Substitutions in a nanobody against a CPXCG protein

The target is a CPXCG motif-containing cysteine-rich protein from Gammaproteobacteria, possibly a single domain of it.

Target sequence: MAASLLFQKLVVLLMQEKMMNPLETVDLVCPYCSETFSLTVDCSGGDQEYTEDCSVCCAPVSIRVVIGRALEVSVERESD

Starting nanobody, numbered sequentially along the chain: QVQLQESGGGLVQAGGSLRLSCAASGSTSSINSMGWYRQAPGKQRELVAVIEGGDTDYADSVKGRFTISRDNAKNTVYLQMDSLRPEDTAVYYCNAGVEGPPYRHYWGQGTQVTVSS

A model of the two together, with the target as the first chain:
């Protein structure tokens, strides 16, 4: 297999991975430590609500995802 | 900011054909890729077809039956659907991907395709 053909196959595979699951990464501000952390959302799941740990302070935050014409994400302190 | 509008859905008998269109407006020069997803009742959205540059790819379930194409002058993507089956029944959503940072997805409101036996 020529090196050029192998490179073309790699480009196609990367395109497939990017589009296969409609992933989007967002930056959020942690409601506990006020630091920015990144979250990757799979838009194919539609509207979602779940708990995630802040990657900076490890505190649990409540994530709410809404899928409309574009992704909307909000973050709150985990409620009682 | 990209707005997408689908059209061309409807009711068709099995074995029939439909052509979906998706017109893009807004910051269309920033669009890197376009594609079609579909969502049947009670299921997640699944990729049907994608086009980026001159490269295309399809879900296995539609290969050989569906064809995606793009008219850059009109900022429009098409999905030609042939040999339709009842399992193709779903809401079809247009999607546009815009390279980042961050990579962003924009969605249309969807167009219903119903394939009757």
């Amino acid at each position: 297999m020529a090196a050029s053909l192998l490179f073309q196959k790699l480009v196609v595979l990367l395109m497939q991975e990017k589009m296969m699951n409609p992933l989007e990464t967002v930056d959020l501000v942690c409601p506990y430590c006020s630091e920015t952390f990144s979250l990757t959302v799979d838009c194919s799941g539609g509207d979602q609500e779940y708990t995630e740990d802040c990657s900076v302070c490890c505190a649990p935050v409540s994530i709410r995802v809404v899928i409309g014409r574009a992704l909307e994400v909000s973050v709150e302190r985990e409620s009682d | 900011q990209v707005q997408l509008q689908e059209s061309g859905g409807g009711l068709v008998q099995a074995g029939g054909s439909l052509r979906l269109s998706c017109a893009a407006s807004g910051s269309t020069s920033s669009i890197n890729s376009m594609g079609w997803y579909r969502q049947a009742p009670g299921k997640q959205r699944e990729l049907v077809a994608v086009i980026e540059g001159g490269d295309t790819d399809y879900a296995d379930s539609v290969k050989g039956r569906f064809t995606i194409s793009r008219d850059n002058a009109k900022n429009t993507v098409y999905l030609q659907m042939d040999s339709l089956r009842p399992e193709d029944t779903a809401v079809y959503y247009c999607n546009a991907g815009v390279e980042g940072p961050p990579y962003r997805h924009y969605w249309g409101q969807g167009t219903q395709v119903t394939v009757s036996s």

All structures and outcomes here are computed rather than measured, and real binding may differ.

1. Problem: The binder's Glu52, in CDR2, rests against target Met15 and forms a salt bridge with Lys18. Its His105, in CDR3, lies on target Pro22 and makes a backbone hydrogen bond to Glu24. What's the verdict on p.Glu52Gln with p.His105Val? Solution: Unfavourable, with much weaker predicted binding. The variant has no reliable placement on the target. Losing the charge, the ring or both could be responsible.

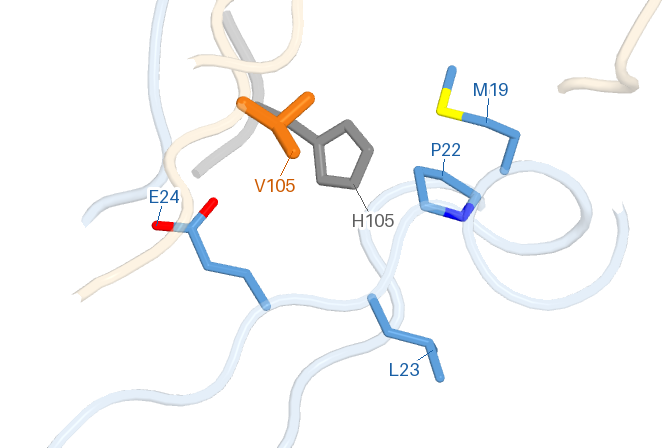
Binder p.His105Val near target Met19, Pro22, Leu23 and Glu24, with the old side chain gray, the new one orange and target residues blue. In every panel, a dashed line is a polar contact in that particular model; the text follows the consensus of the predictions, so the two can differ.

2. Problem: Binder Ser33, in CDR1, grazes target Met19, and Asp55, in CDR2, leans on target Met15. True or false: p.Ser33Glu with p.Asp55Gly strengthens binding. Solution: False; predicted binding gets far weaker. No convincing complex emerges. Glutamate may sit badly beside a nonpolar methionine, or glycine may loosen CDR2.

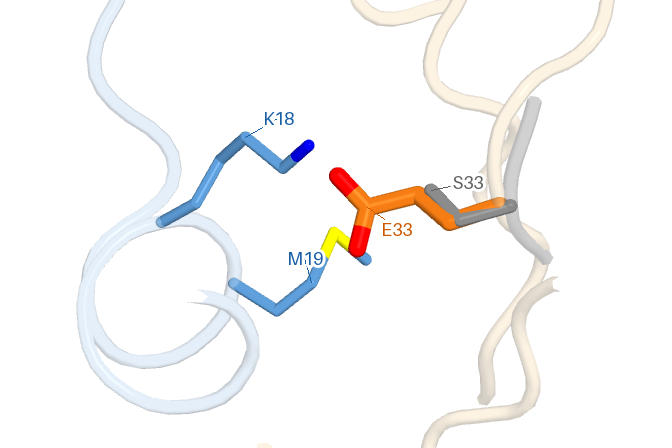
Binder p.Ser33Glu beside target Lys18 and Met19.

3. Problem: In CDR3, Asn95 brushes target Met19 and Tyr103 lies against target Lys18. Does p.Asn95Thr with p.Tyr103Asp bind at least as well as the parent sequence? Solution: No, it is predicted to fall far short, and its position is uncertain. Aspartate could in principle attract the lysine, but offers no ring to cover its hydrocarbon stem. The threonine may also contribute.

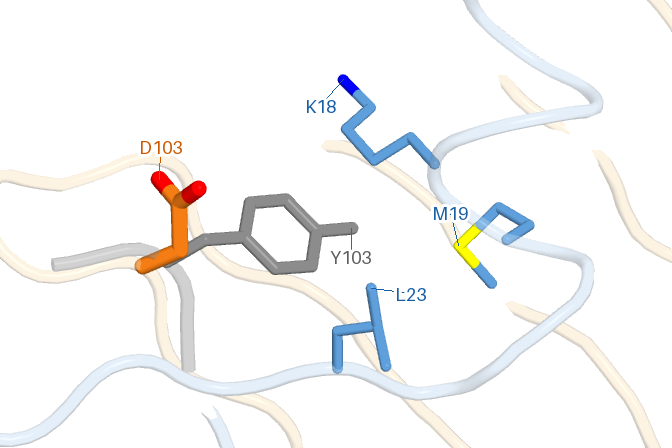
Binder p.Tyr103Asp with target Lys18, Met19 and Leu23.

4. Problem: Any binding benefit from p.His105Met alone, replacing the histidine that meets target Pro22 and Glu24? Solution: None. It is a large predicted liability, leaving no dependable binding mode. A flexible chain probably replaces a flat, polar ring poorly beside the proline.

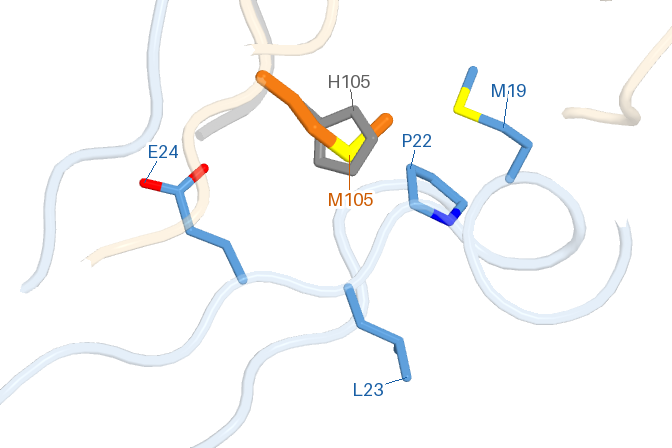
Binder p.His105Met with target Met19, Pro22, Leu23 and Glu24.

5. Problem: Binder Ser33 lightly touches target Met19, as Asp57 in CDR2 does target Met15 and Gln16. Would you expect p.Ser33Gly with p.Asp57Ser to help engagement? Solution: No, modelled engagement is about the same, and the parent sequence is kept. Gly33 makes no lasting contact, while Ser57 hydrogen-bonds to target Gln16. Both effects may be small, or they may cancel.

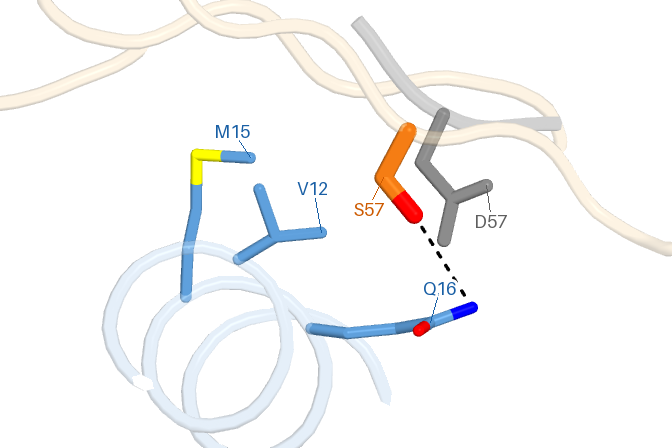
Binder p.Asp57Ser facing target Val12, Met15 and Gln16.

6. Problem: Two CDR3 residues share target Lys18: Glu99 pairs with its charge and Tyr103 lies against it. Would ordering p.Glu99Thr with p.Tyr103Ser give me a better binder? Solution: No, a much worse one by prediction. The variant finds no settled position, perhaps because short, neutral side chains give up both the attraction and the cover.

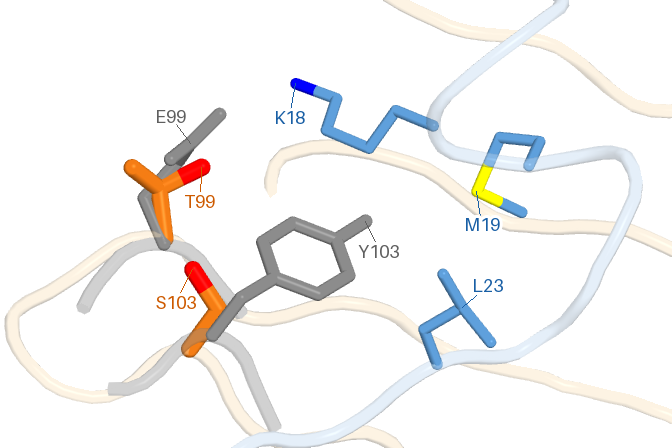
Binder p.Tyr103Ser and p.Glu99Thr near target Lys18, Met19 and Leu23.

7. Problem: Tyr106, at the end of CDR3, rests on Ala70 in a target loop. What's the verdict on p.Tyr106Gly? Solution: Strongly unfavourable for predicted binding, with no trustworthy complex. Glycine removes the ring and adds flexibility, which may unsettle neighbouring Trp107, the binder's link to target Pro22, Cys43, Ile67 and Arg69.

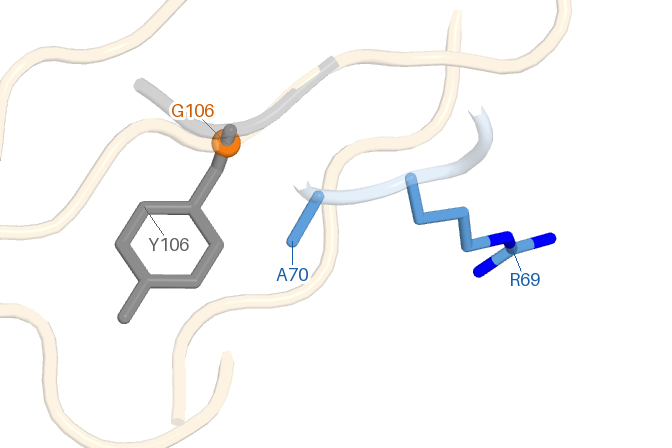
Binder p.Tyr106Gly beside target Arg69 and Ala70.

8. Problem: Binder Glu99 forms a salt bridge with target Lys18. True or false: p.Glu99Arg strengthens binding. Solution: False; computed binding weakens sharply. The variant cannot be placed with confidence, plausibly because arginine and lysine repel each other.

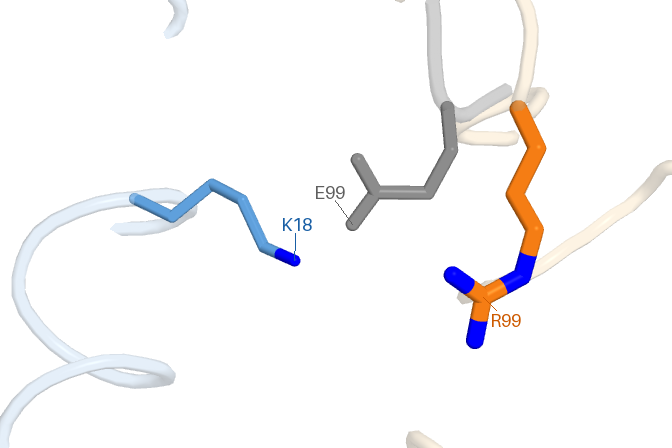
Binder p.Glu99Arg opposite target Lys18.

9. Problem: Arg104, in CDR3, lies along Glu24 on a target strand and pairs with its charge. I need at least the parent sequence's binding. Does p.Arg104Ser clear that bar? Solution: No, the prediction falls well below it, with no secure binding mode. Serine presumably lacks both the reach and the positive charge this glutamate favours.

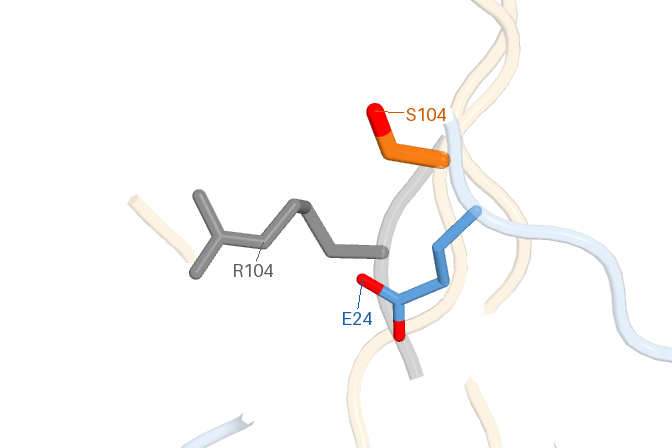
Binder p.Arg104Ser opposite target Glu24.

10. Problem: Binder Glu52 meets Met15 and Lys18 on a target helix. Any binding benefit from p.Glu52Phe? Solution: None; the expected cost is large, and the complex is poorly defined. An aromatic ring might suit methionine, but apparently cannot compensate for the lost salt bridge.

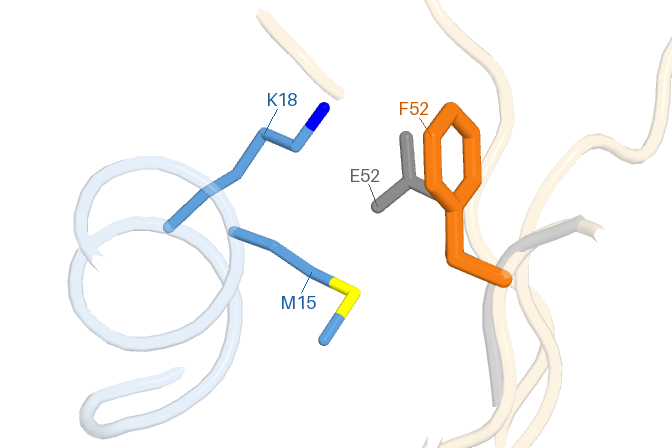
Binder p.Glu52Phe with target Met15 and Lys18.

11. Problem: Thr56, in CDR2, skims target Met15, while binder Tyr103 covers target Lys18. Would you expect p.Thr56Asn with p.Tyr103Lys to help engagement? Solution: No, it is predicted to hinder it severely. No clear arrangement results. Placing lysine beside lysine is a plausible cause, although the asparagine's effect cannot be separated.

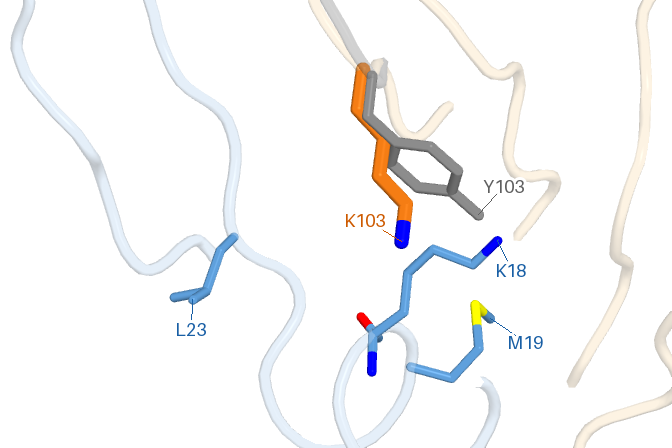
Binder p.Tyr103Lys near target Lys18, Met19 and Leu23.

12. Problem: Binder Asp57 only just reaches target Met15 and Gln16. Would ordering p.Asp57Thr give me a better binder? Solution: No, a far worse one in the prediction, with no reliable placement. Such light contacts do not explain the loss, especially as the similar serine is tolerated in variant 5.

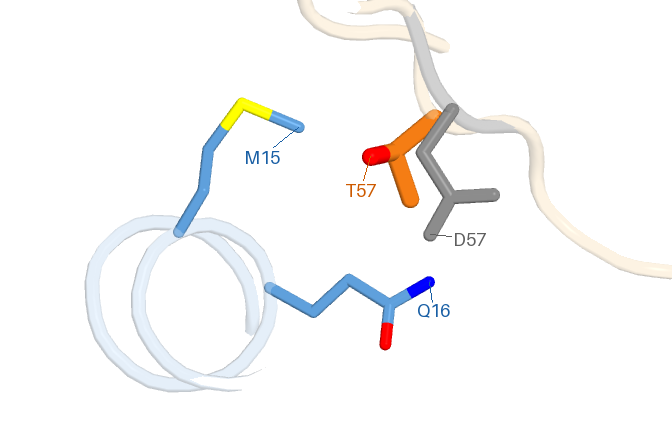
Binder p.Asp57Thr facing target Met15 and Gln16.

13. Problem: What's the verdict on p.Glu52Ser, which shortens the binder side chain touching target Met15 and Lys18? Solution: Unfavourable, with much weaker modelled binding and an unresolved position. Small serine fares like bulky phenylalanine, suggesting that the missing negative charge matters more than size.

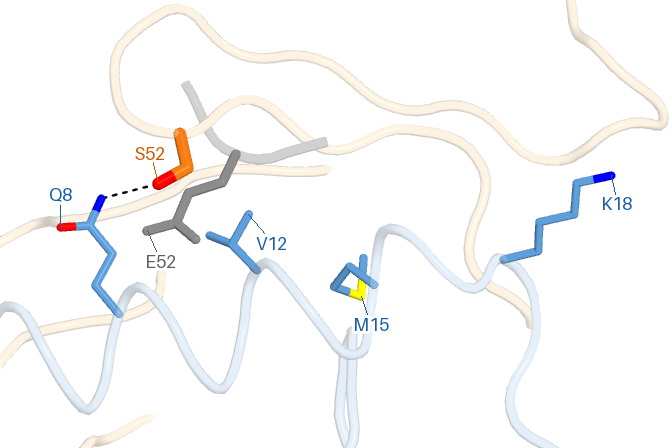
Binder p.Glu52Ser with target Gln8, Val12, Met15 and Lys18.

14. Problem: Binder Ser33 sits at the edge of target Met19, and His105 contacts target Pro22 and Glu24. True or false: p.Ser33Ile with p.His105Thr strengthens binding. Solution: False; predicted binding drops steeply, and no credible complex forms. Threonine, like valine and methionine, lacks histidine's ring, which may be the common cause. Isoleucine could add crowding.

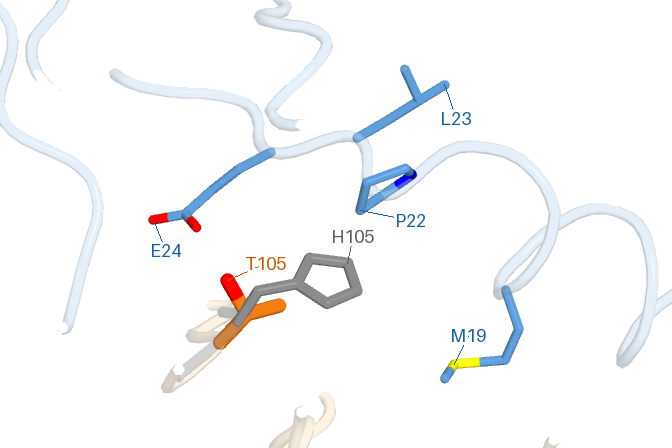
Binder p.His105Thr near target Met19, Pro22, Leu23 and Glu24.

15. Problem: Val50, in CDR2, presses against target Met19. Does p.Val50Gly at least match the parent sequence? Solution: Yes, it surpasses it in predicted binding and becomes the new parent sequence. Gly50 only brushes Met19. Removing the branched side chain may give the target helix room to settle, though the contacts alone do not explain the gain.

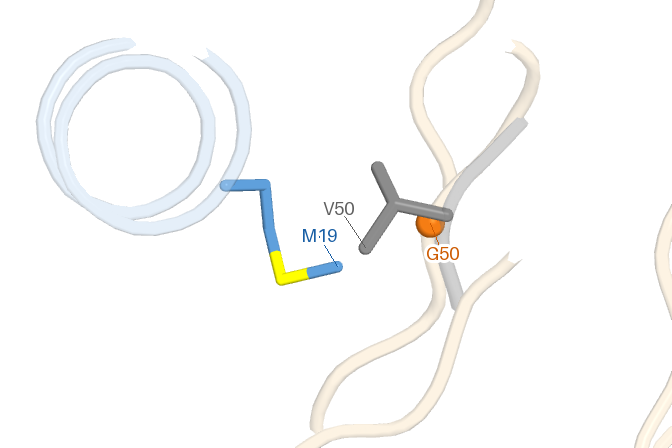
Binder p.Val50Gly beside target Met19.

16. Problem: With Gly50 in place, binder Tyr103 still lies against target Lys18, and Arg104 pairs with target Glu24. Any binding benefit from p.Tyr103Val with p.Arg104Phe? Solution: None. The pair is a major predicted liability and leaves the binding mode in doubt. Like serine before it, phenylalanine cannot form the salt bridge, and losing the tyrosine may add to the cost.

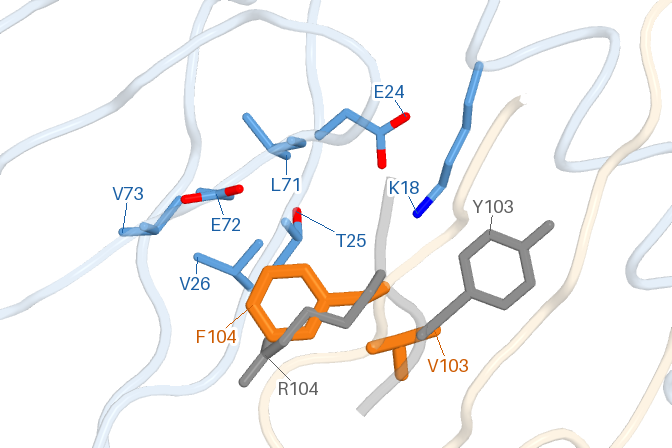
Binder p.Arg104Phe and p.Tyr103Val with target Lys18, Glu24, Thr25, Val26 and Leu71 to Val73.

17. Problem: Binder Asp55 leans on target Met15, and Asp57 grazes target Met15 and Gln16. Would you expect p.Asp55Ser with p.Asp57Val to help engagement? Solution: Yes, it is predicted to help greatly, and both substitutions join Gly50 in the parent sequence. Ser55 lightly touches target Val11, Val12 and Met15, while Val57 nestles against Val12, Met15 and Gln16. Binder Leu4 gains a backbone hydrogen bond to target Arg69, and Glu52 regains its salt bridge to target Lys18 as Glu99 loses its own. Removing carboxylates from a largely nonpolar helix face probably helps, but neither substitution is tested alone. Since the similarly shaped threonine fares badly at 57, valine's nonpolar character or its new neighbours may matter.

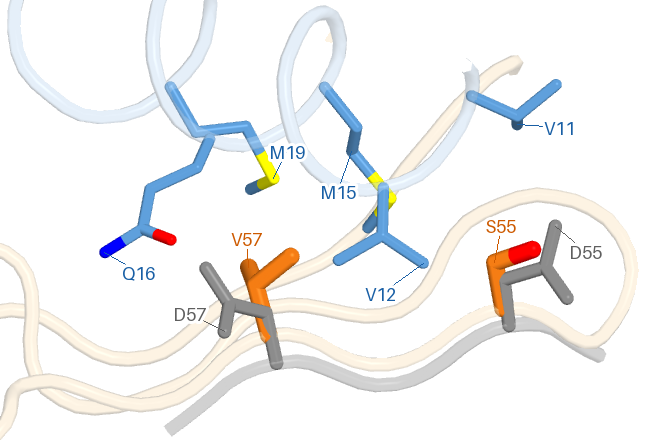
Binder p.Asp57Val and p.Asp55Ser against target Val11, Val12, Met15, Gln16 and Met19.

18. Problem: Binder Glu52 contacts target Met15 and Lys18, while Ser55 skims target Val11, Val12 and Met15. Would ordering p.Glu52Ile with p.Ser55Arg give me a better binder? Solution: No, a much worse one by computation. Ile52 lies against target Met15 and Met19, and Arg55 against Val12. Binder Glu99 takes over the Lys18 salt bridge and Gln44 meets target Ser44, but Leu4 loses target Arg69 and Val57 loses Met15. The charge at 52 again appears valuable, although bulky arginine could also displace CDR2.

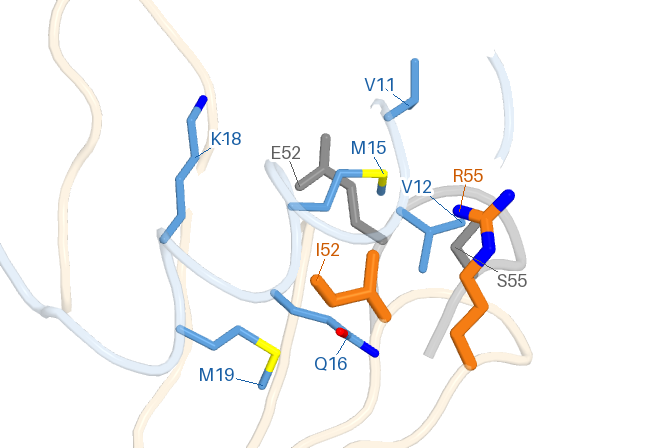
Binder p.Glu52Ile and p.Ser55Arg with target Val11, Val12, Met15, Gln16, Lys18 and Met19.

19. Problem: Binder Gly50 brushes target Met15 and Met19, and Val57 sits against target Val12, Met15 and Gln16. What's the verdict on p.Gly50Val with p.Val57Asp, which restores both starting residues? Solution: Unfavourable, with far weaker predicted binding. Val50 presses on both methionines, while Asp57 keeps only Val12. Binder Glu99 again pairs with target Lys18, and Gln44 touches target Ser44. Ser55 alone evidently cannot sustain the gain; renewed crowding and a charge on the nonpolar face may each contribute.

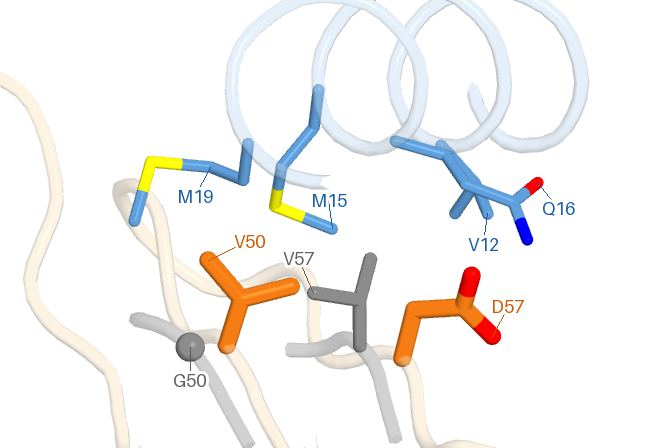
Binder p.Val57Asp and p.Gly50Val beside target Val12, Met15, Gln16 and Met19.

The best design overall is variant 17, carrying p.Val50Gly, p.Asp55Ser and p.Asp57Val. It is predicted to bind far better than the starting nanobody, with moderate confidence in the interface.

Final sequence: QVQLQESGGGLVQAGGSLRLSCAASGSTSSINSMGWYRQAPGKQRELVAGIEGGSTVYADSVKGRFTISRDNAKNTVYLQMDSLRPEDTAVYYCNAGVEGPPYRHYWGQGTQVTVSS

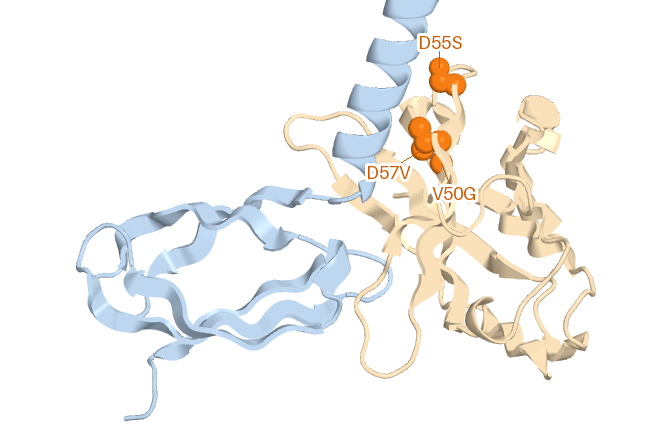
The whole final complex, with the target pale blue, the binder pale orange and the side chains that differ from the start as orange spheres.

Against the target's helix, the predictions favour a compact CDR2 surface: glycine at binder position 50 beside target Met19, and serine at 55 together with nonpolar valine at 57 over target Val12, Met15 and Gln16. They also favour matched charges, with binder Glu52 for target Lys18 and binder Arg104 for target Glu24, and rings at binder His105 and Tyr106 against target Pro22 and Ala70. Binder Glu99 and Tyr103 seem worth keeping despite not being among the final design's main contacts, though the tyrosine is never changed alone.

The framework carries the rest of the modelled interface, untested by substitution. Binder Tyr37 and Leu47 cover target Met19, Met20 and Pro22, binder Gln44 and Arg45 meet target Ser44 and Gly45, and binder Trp107 lies against target Pro22, Cys43 and Ile67 and, like Leu4, hydrogen-bonds to Arg69. The predictions argue against adding positive charge near target Lys18, neutralising binder Glu52 or Arg104, removing the CDR3 rings, or returning valine to position 50 together with aspartate at 57.